Mutating a nanobody against a bacterial nucleotidyltransferase

The target was a bacterial nucleotidyltransferase: MKTDKSINQFGLRESDLAYIVKTLSRFDTIDKAIIFGSRAKGTYRNGSDVDIAIKGTIDLKTIAKLSYLLNQESFMPYKFDIVNYSKTQHGDLKEHIDRVGILIYDKNILQSA

The starting nanobody, numbered sequentially rather than by an antibody scheme, was: QLQLVESGGGLVQAGGSLRLSCTASGSTYSMGWFRQGPGKEREFVAYIFNKVGLIYYADSVKGRFTISRDNAKNTLYLQMNSLKSEDTAVYYCAAKRGLLDDDLVWGKGTRVTVSS

All structures and binding effects described here were computed, not observed.

The predicted outcome of Y29I/K96M for engagement of the target was a large loss against the starting design, which remained the template. In CDR1, Y29 had hydrogen-bonded to the backbone of target G101 and L103, while K96 in CDR3 had formed a salt bridge with target D106. The mutant could not be placed reliably, so there were no new contacts to interpret.

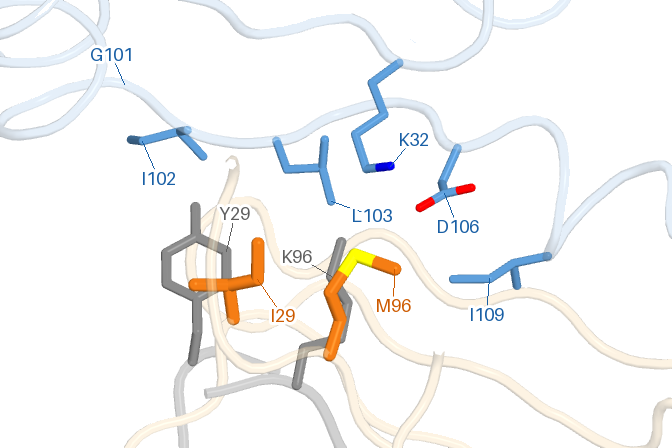
K96M and Y29I near target K32, G101, L103 and D106, with old side chains gray, new ones orange and target residues blue. In every panel, a dashed line is a polar contact in that particular model; some don't hold up in repeat predictions, and the text doesn't count them.

The Y29F/Y47I mutant's engagement likely remained steady. Without the hydroxyl, binder residue 29 lost its hydrogen bonds, while isoleucine at the start of CDR2 lay against target I109 as Y47 had. Neither tyrosine seemed indispensable, but the template was kept.

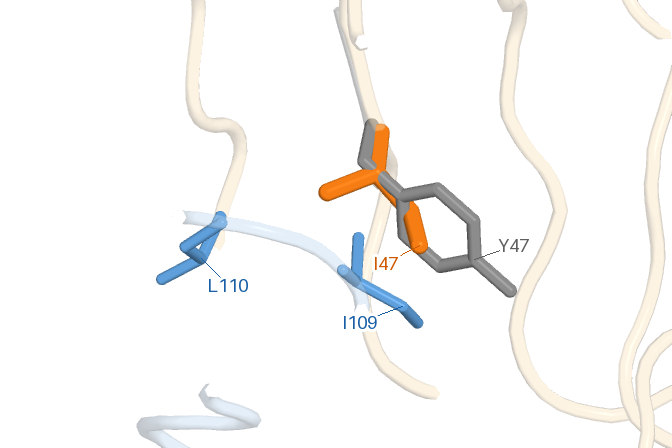
Y47I beside target I109 and L110.

With N50D/L99M, predicted binding went up, and this mutant became the template. In CDR2, D50 gave up the asparagine's contact with target I102 and its bond to the L103 backbone. In CDR3, M99 kept target I34 and G101 but left D98 and L103, and binder L104 newly reached target I109. These changes, mostly losses, did not readily explain the gain.

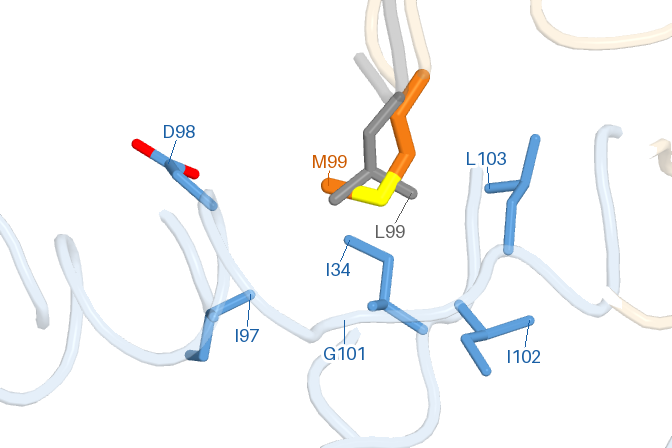
L99M among target I34, D98, G101 and L103.

The K96Q/G98N mutant was predicted to bind about as well as the template and was not adopted. Glutamine replaced the salt bridge to target D106 with a hydrogen bond and removed a positive charge from beside target K32, changes that may have offset each other. Binder residue 98 made no lasting contact in either form.

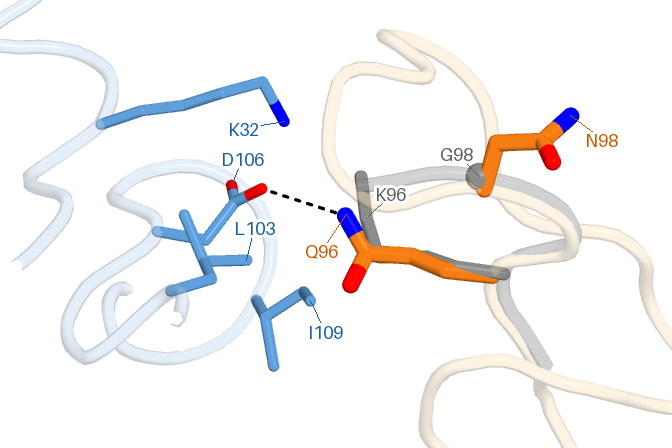
K96Q and G98N with target K32, D106 and I109.

The computed outcome of Y29W/Y56A was a loss. Y56, at the far end of CDR2, had rested against target V21 and L110 and hydrogen-bonded to the backbone of target I104, and alanine reached none of them. W29 also lost the tyrosine's hold on target L103, so either mutation could have contributed.

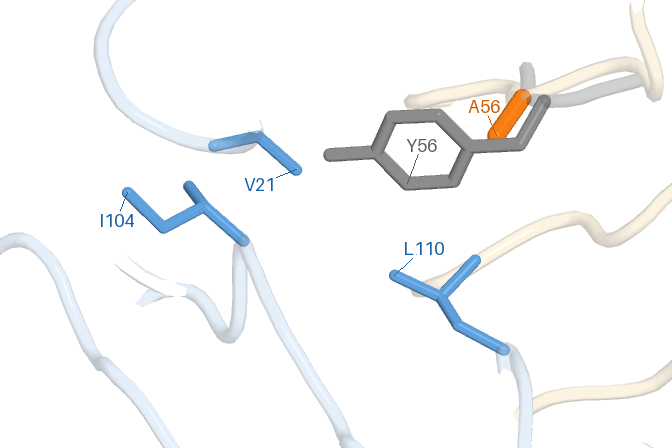
Y56A facing target V21, I104 and L110.

The Y29T/L104I mutant's modelled engagement faded. The short threonine no longer touched target L103, whereas isoleucine at the end of CDR3 preserved the contact with target I109. That pointed toward position 29, although the mutations were not tested separately.

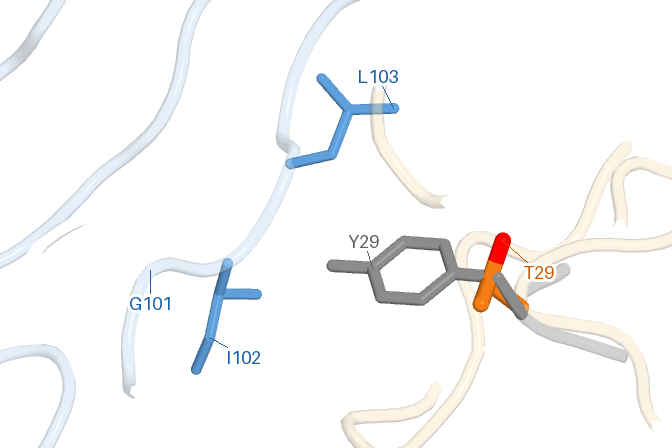
Y29T near target G101, I102 and L103.

On making Y56F/M99Y, predicted binding went down sharply. F56 still met target V21 and L110 but lacked the hydroxyl that had bonded to the I104 backbone. Y99 touched the same target residues as methionine, yet binder Y29 lost its bond to target L103. The missing hydroxyl, a bulky ring shifting the loops, or both could have been responsible.

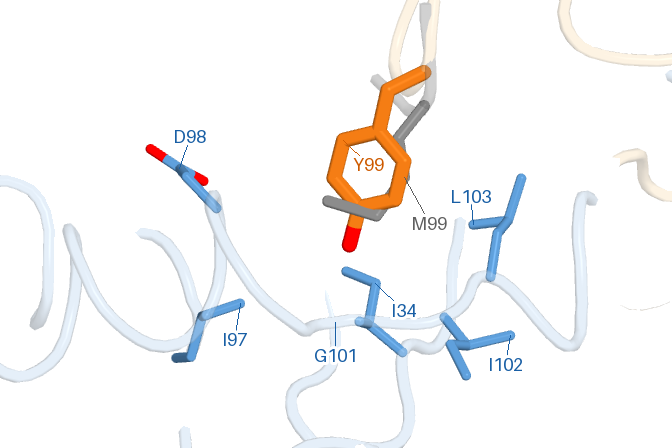
M99Y among target I34, D98, G101 and L103.

The Y47G/F49P mutant was expected to bind far less avidly than the template, and no dependable complex emerged. Both CDR2 rings had covered target I109, and F49 had also met target L103. Besides removing that hydrophobic surface, glycine and proline may have unsettled the strand leading into the loop.

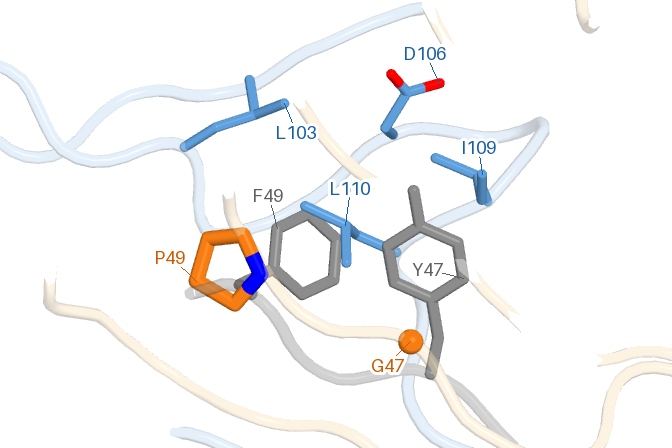
F49P and Y47G with target L103, D106, I109 and L110.

For Y56L/K96Y, the predicted result was weaker engagement. Leucine retained target L110 but lost V21 and the bond to the I104 backbone. Y96 hydrogen-bonded to target D106 in place of the salt bridge, and binder D102 switched from target K32 to K55. Since Q96 had given up the same bridge without apparent cost, position 56 was the likelier cause.

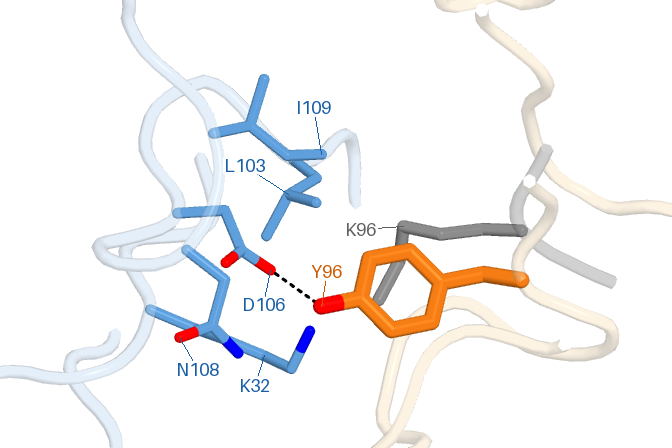
K96Y near target K32, D106, N108 and I109.

The V52M/M99I mutant's engagement weakened in the prediction. In CDR2, M52 touched target Q9 just as valine had. I99 kept target G101 and added I102 and L103 but let go of I34, suggesting that a beta-branched side chain fitted this patch less well than the longer, flexible methionine.

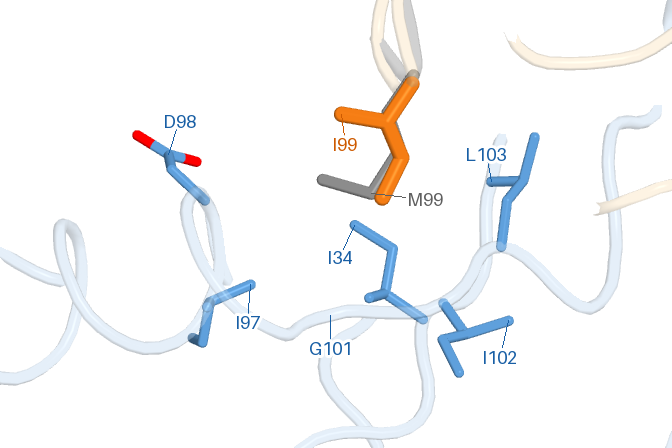
M99I among target I34, G101, I102 and L103.

With Y29L/D101A, computed binding fell. Leucine lost both the hydrogen bond and the packing that Y29 had made with target L103. Binder residue 101 only grazed target K32 and D106 before and after, though removing a negative charge near K32 might also have mattered.

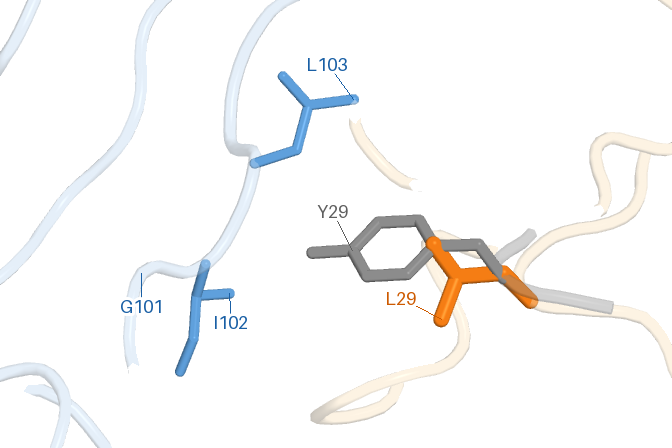
Y29L beside target G101, I102 and L103.

The Y47P/D102A mutant was predicted to bind much less avidly than the template and had no trustworthy placement. It removed the ring that lay against target I109 and the CDR3 carboxylate that paired with target K32. Proline within a strand was a plausible culprit, but its effect was not isolated.

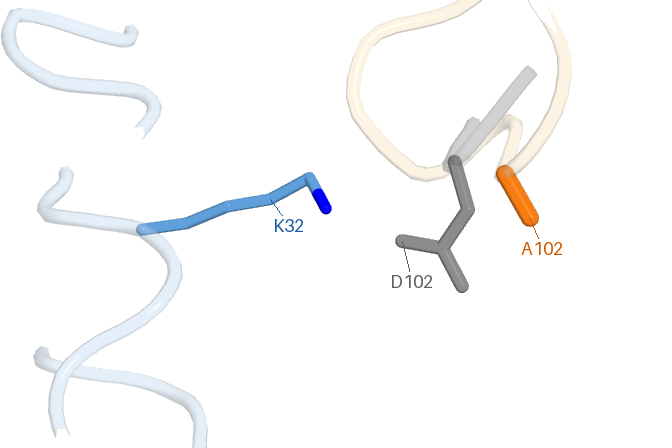
D102A, laid onto the earlier design's pose, with target K32.

The modelled outcome of F49H/L100V was essentially no change, and the template stayed. Histidine left target I109 but remained against L103 and hydrogen-bonded to its backbone. In CDR3, V100 kept target Y85 and exchanged I34 for K55. Both looked like roughly even trades.

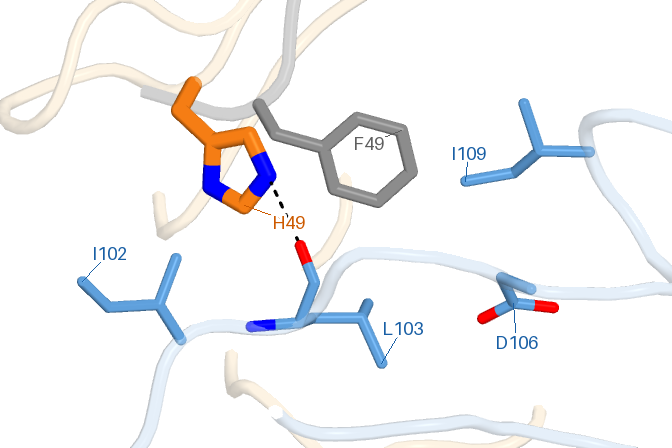
F49H near target I102, L103, D106 and I109.

The F49H/K96R mutant's predicted engagement held steady, and it too was set aside. H49 again bonded to the backbone of target L103. Arginine reproduced the lysine's mixed situation, with a salt bridge to target D106 and a like charge nearby at target K32.

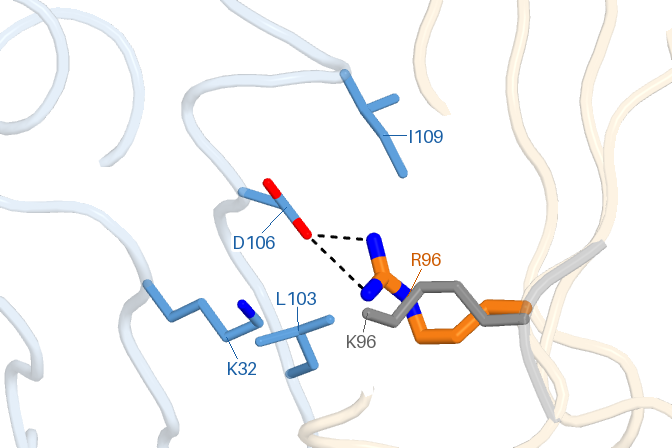
K96R with target K32, L103 and D106.

When F49L/K51D was introduced, predicted binding rose, and both mutations were carried forward. Leucine gave up target I109 and settled along the strand formed by target L103, I104 and Y105, while binder D102 gained a backbone hydrogen bond with target N108. A closer fit to the strand may have helped. CDR2 residue 51 had no persistent contact either way, although its charge reversal could have acted at a distance.

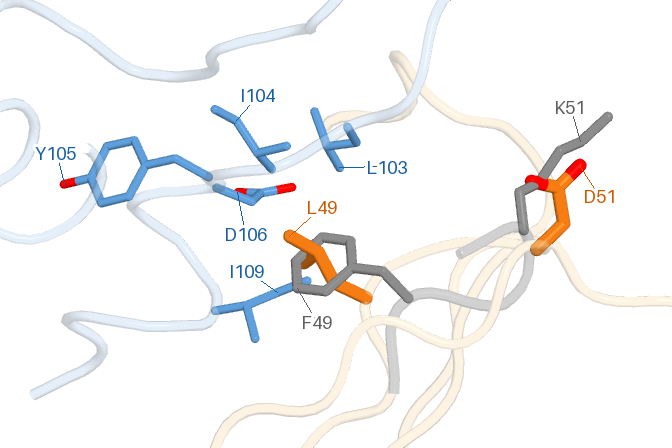
F49L and K51D with target L103, I104, Y105 and I109.

The D50P/L100E mutant was expected to bind far less avidly than the new template. Proline lost the contact that D50 had by then made with target I102, and glutamate traded packing against target Y85 for a salt bridge to K55. Binder Y29, F34 and L49 also lost interactions, consistent with a wider distortion that the new ion pair could not repay.

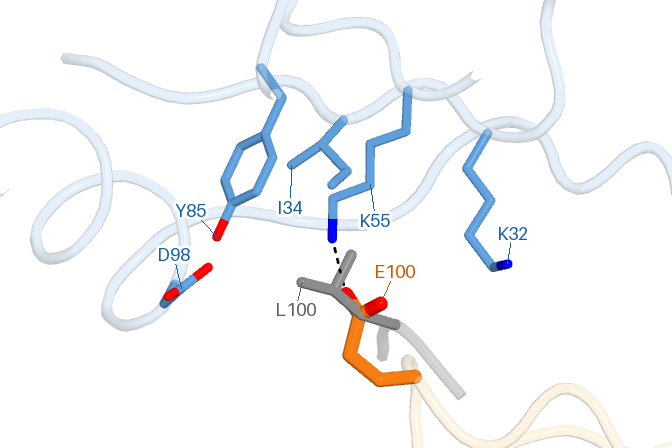
L100E near target K32, I34, K55 and Y85.

The computed effect of Y29M/D50L on engagement was negligible, leaving the template in place. M29 lost target L103 and L50 lost target I102, but binder D51, V52 and K96 picked up target Q9, F10 and N108, respectively. Those gains may have compensated, and Y29 again appeared replaceable in some settings.

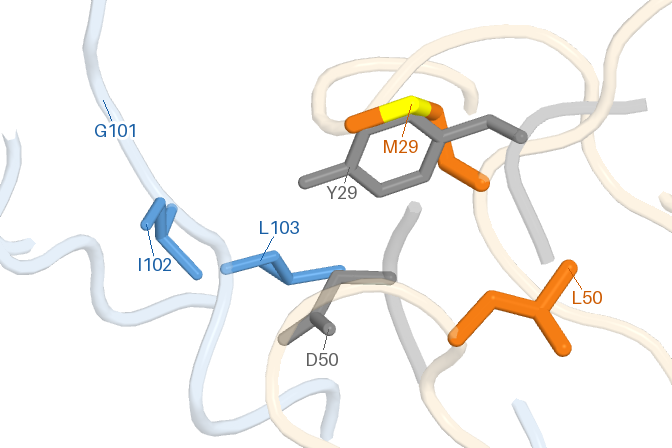
Y29M and D50L beside target G101, I102 and L103.

The D50N/K96L mutant's predicted engagement intensified, making it the template. The restored asparagine kept target I102 and recovered the bond to the L103 backbone. Leucine stayed against target I109, shedding both the bridge to D106 and the like charge beside K32. Binder M99 and L100 gained backbone hydrogen bonds with target K32 and K55, while binder D102 lost its links to K32 and N108. The recovered bond, relief of repulsion, or both may have driven the gain.

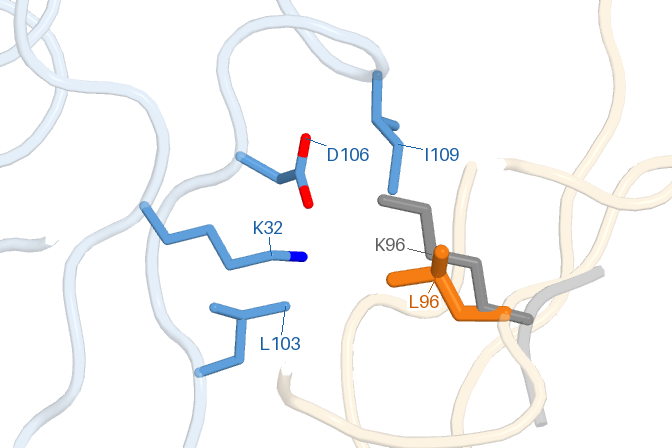
K96L among target K32, L103, D106 and I109.

With Y47W/Y56E, predicted binding dropped, and neither mutation was kept. Tryptophan maintained the contact with target I109. Glutamate held on to target L110 but lost V21 and the bond to the I104 backbone, and its charge probably suited that hydrophobic patch poorly.

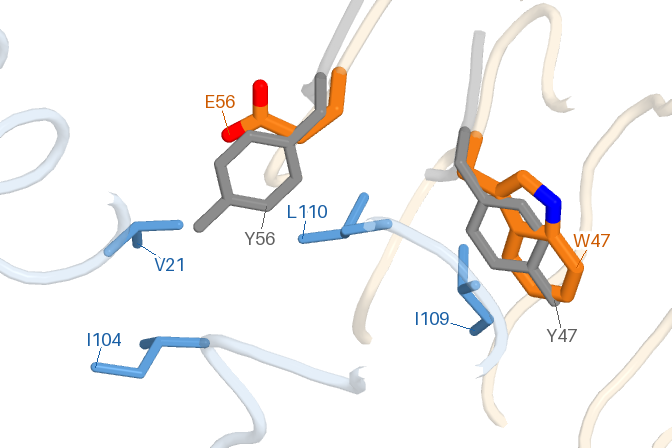
Y56E and Y47W facing target V21, I104, I109 and L110.

The best design overall carried F49L/K51D/K96L/L99M, with position 50 back at asparagine. It was predicted to bind far better than the starting nanobody, through a confidently modelled interface.

Its sequence was: QLQLVESGGGLVQAGGSLRLSCTASGSTYSMGWFRQGPGKEREFVAYILNDVGLIYYADSVKGRFTISRDNAKNTLYLQMNSLKSEDTAVYYCAALRGMLDDDLVWGKGTRVTVSS

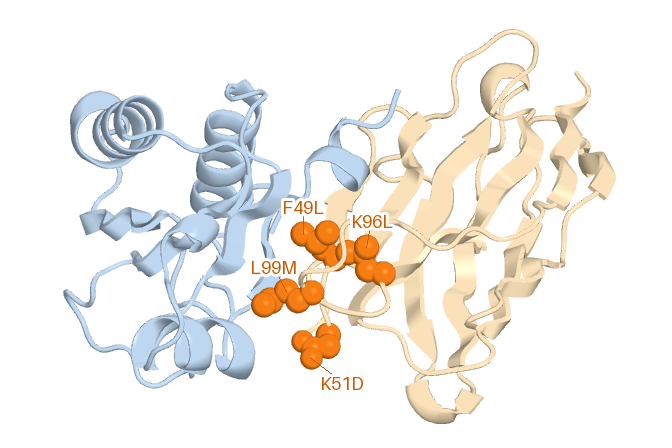
The whole final complex, with the target pale blue, the binder pale orange and side chains that differ from the start as orange spheres.

Taken together, the predictions favored a binder that hydrogen-bonded to the exposed backbone of target L103 and I104 and covered the hydrophobic side chains around them. Binder Y29, N50 and Y56 supplied those bonds. Tyrosine at 56 had the strongest case, since every mutant replacing it fared worse, even with phenylalanine, though always alongside another mutation. Tyrosine was the safest choice at 29, where phenylalanine and methionine were tolerated, and position 50 accepted several residues.

For packing, the predictions favored leucine at binder position 49 along the target strand, flexible methionine at 99 reaching target I34, and an aliphatic residue at 100 against target Y85. Target I109 was best surrounded by hydrophobic side chains, here binder F34, Y47, L49, L96 and L104, and position 96 did not need a positive charge. The changes to avoid, with the caveat that all came in pairs, were proline at 47, 49 or 50, glycine at 47, tyrosine or isoleucine at 99, and glutamate at 56 or 100.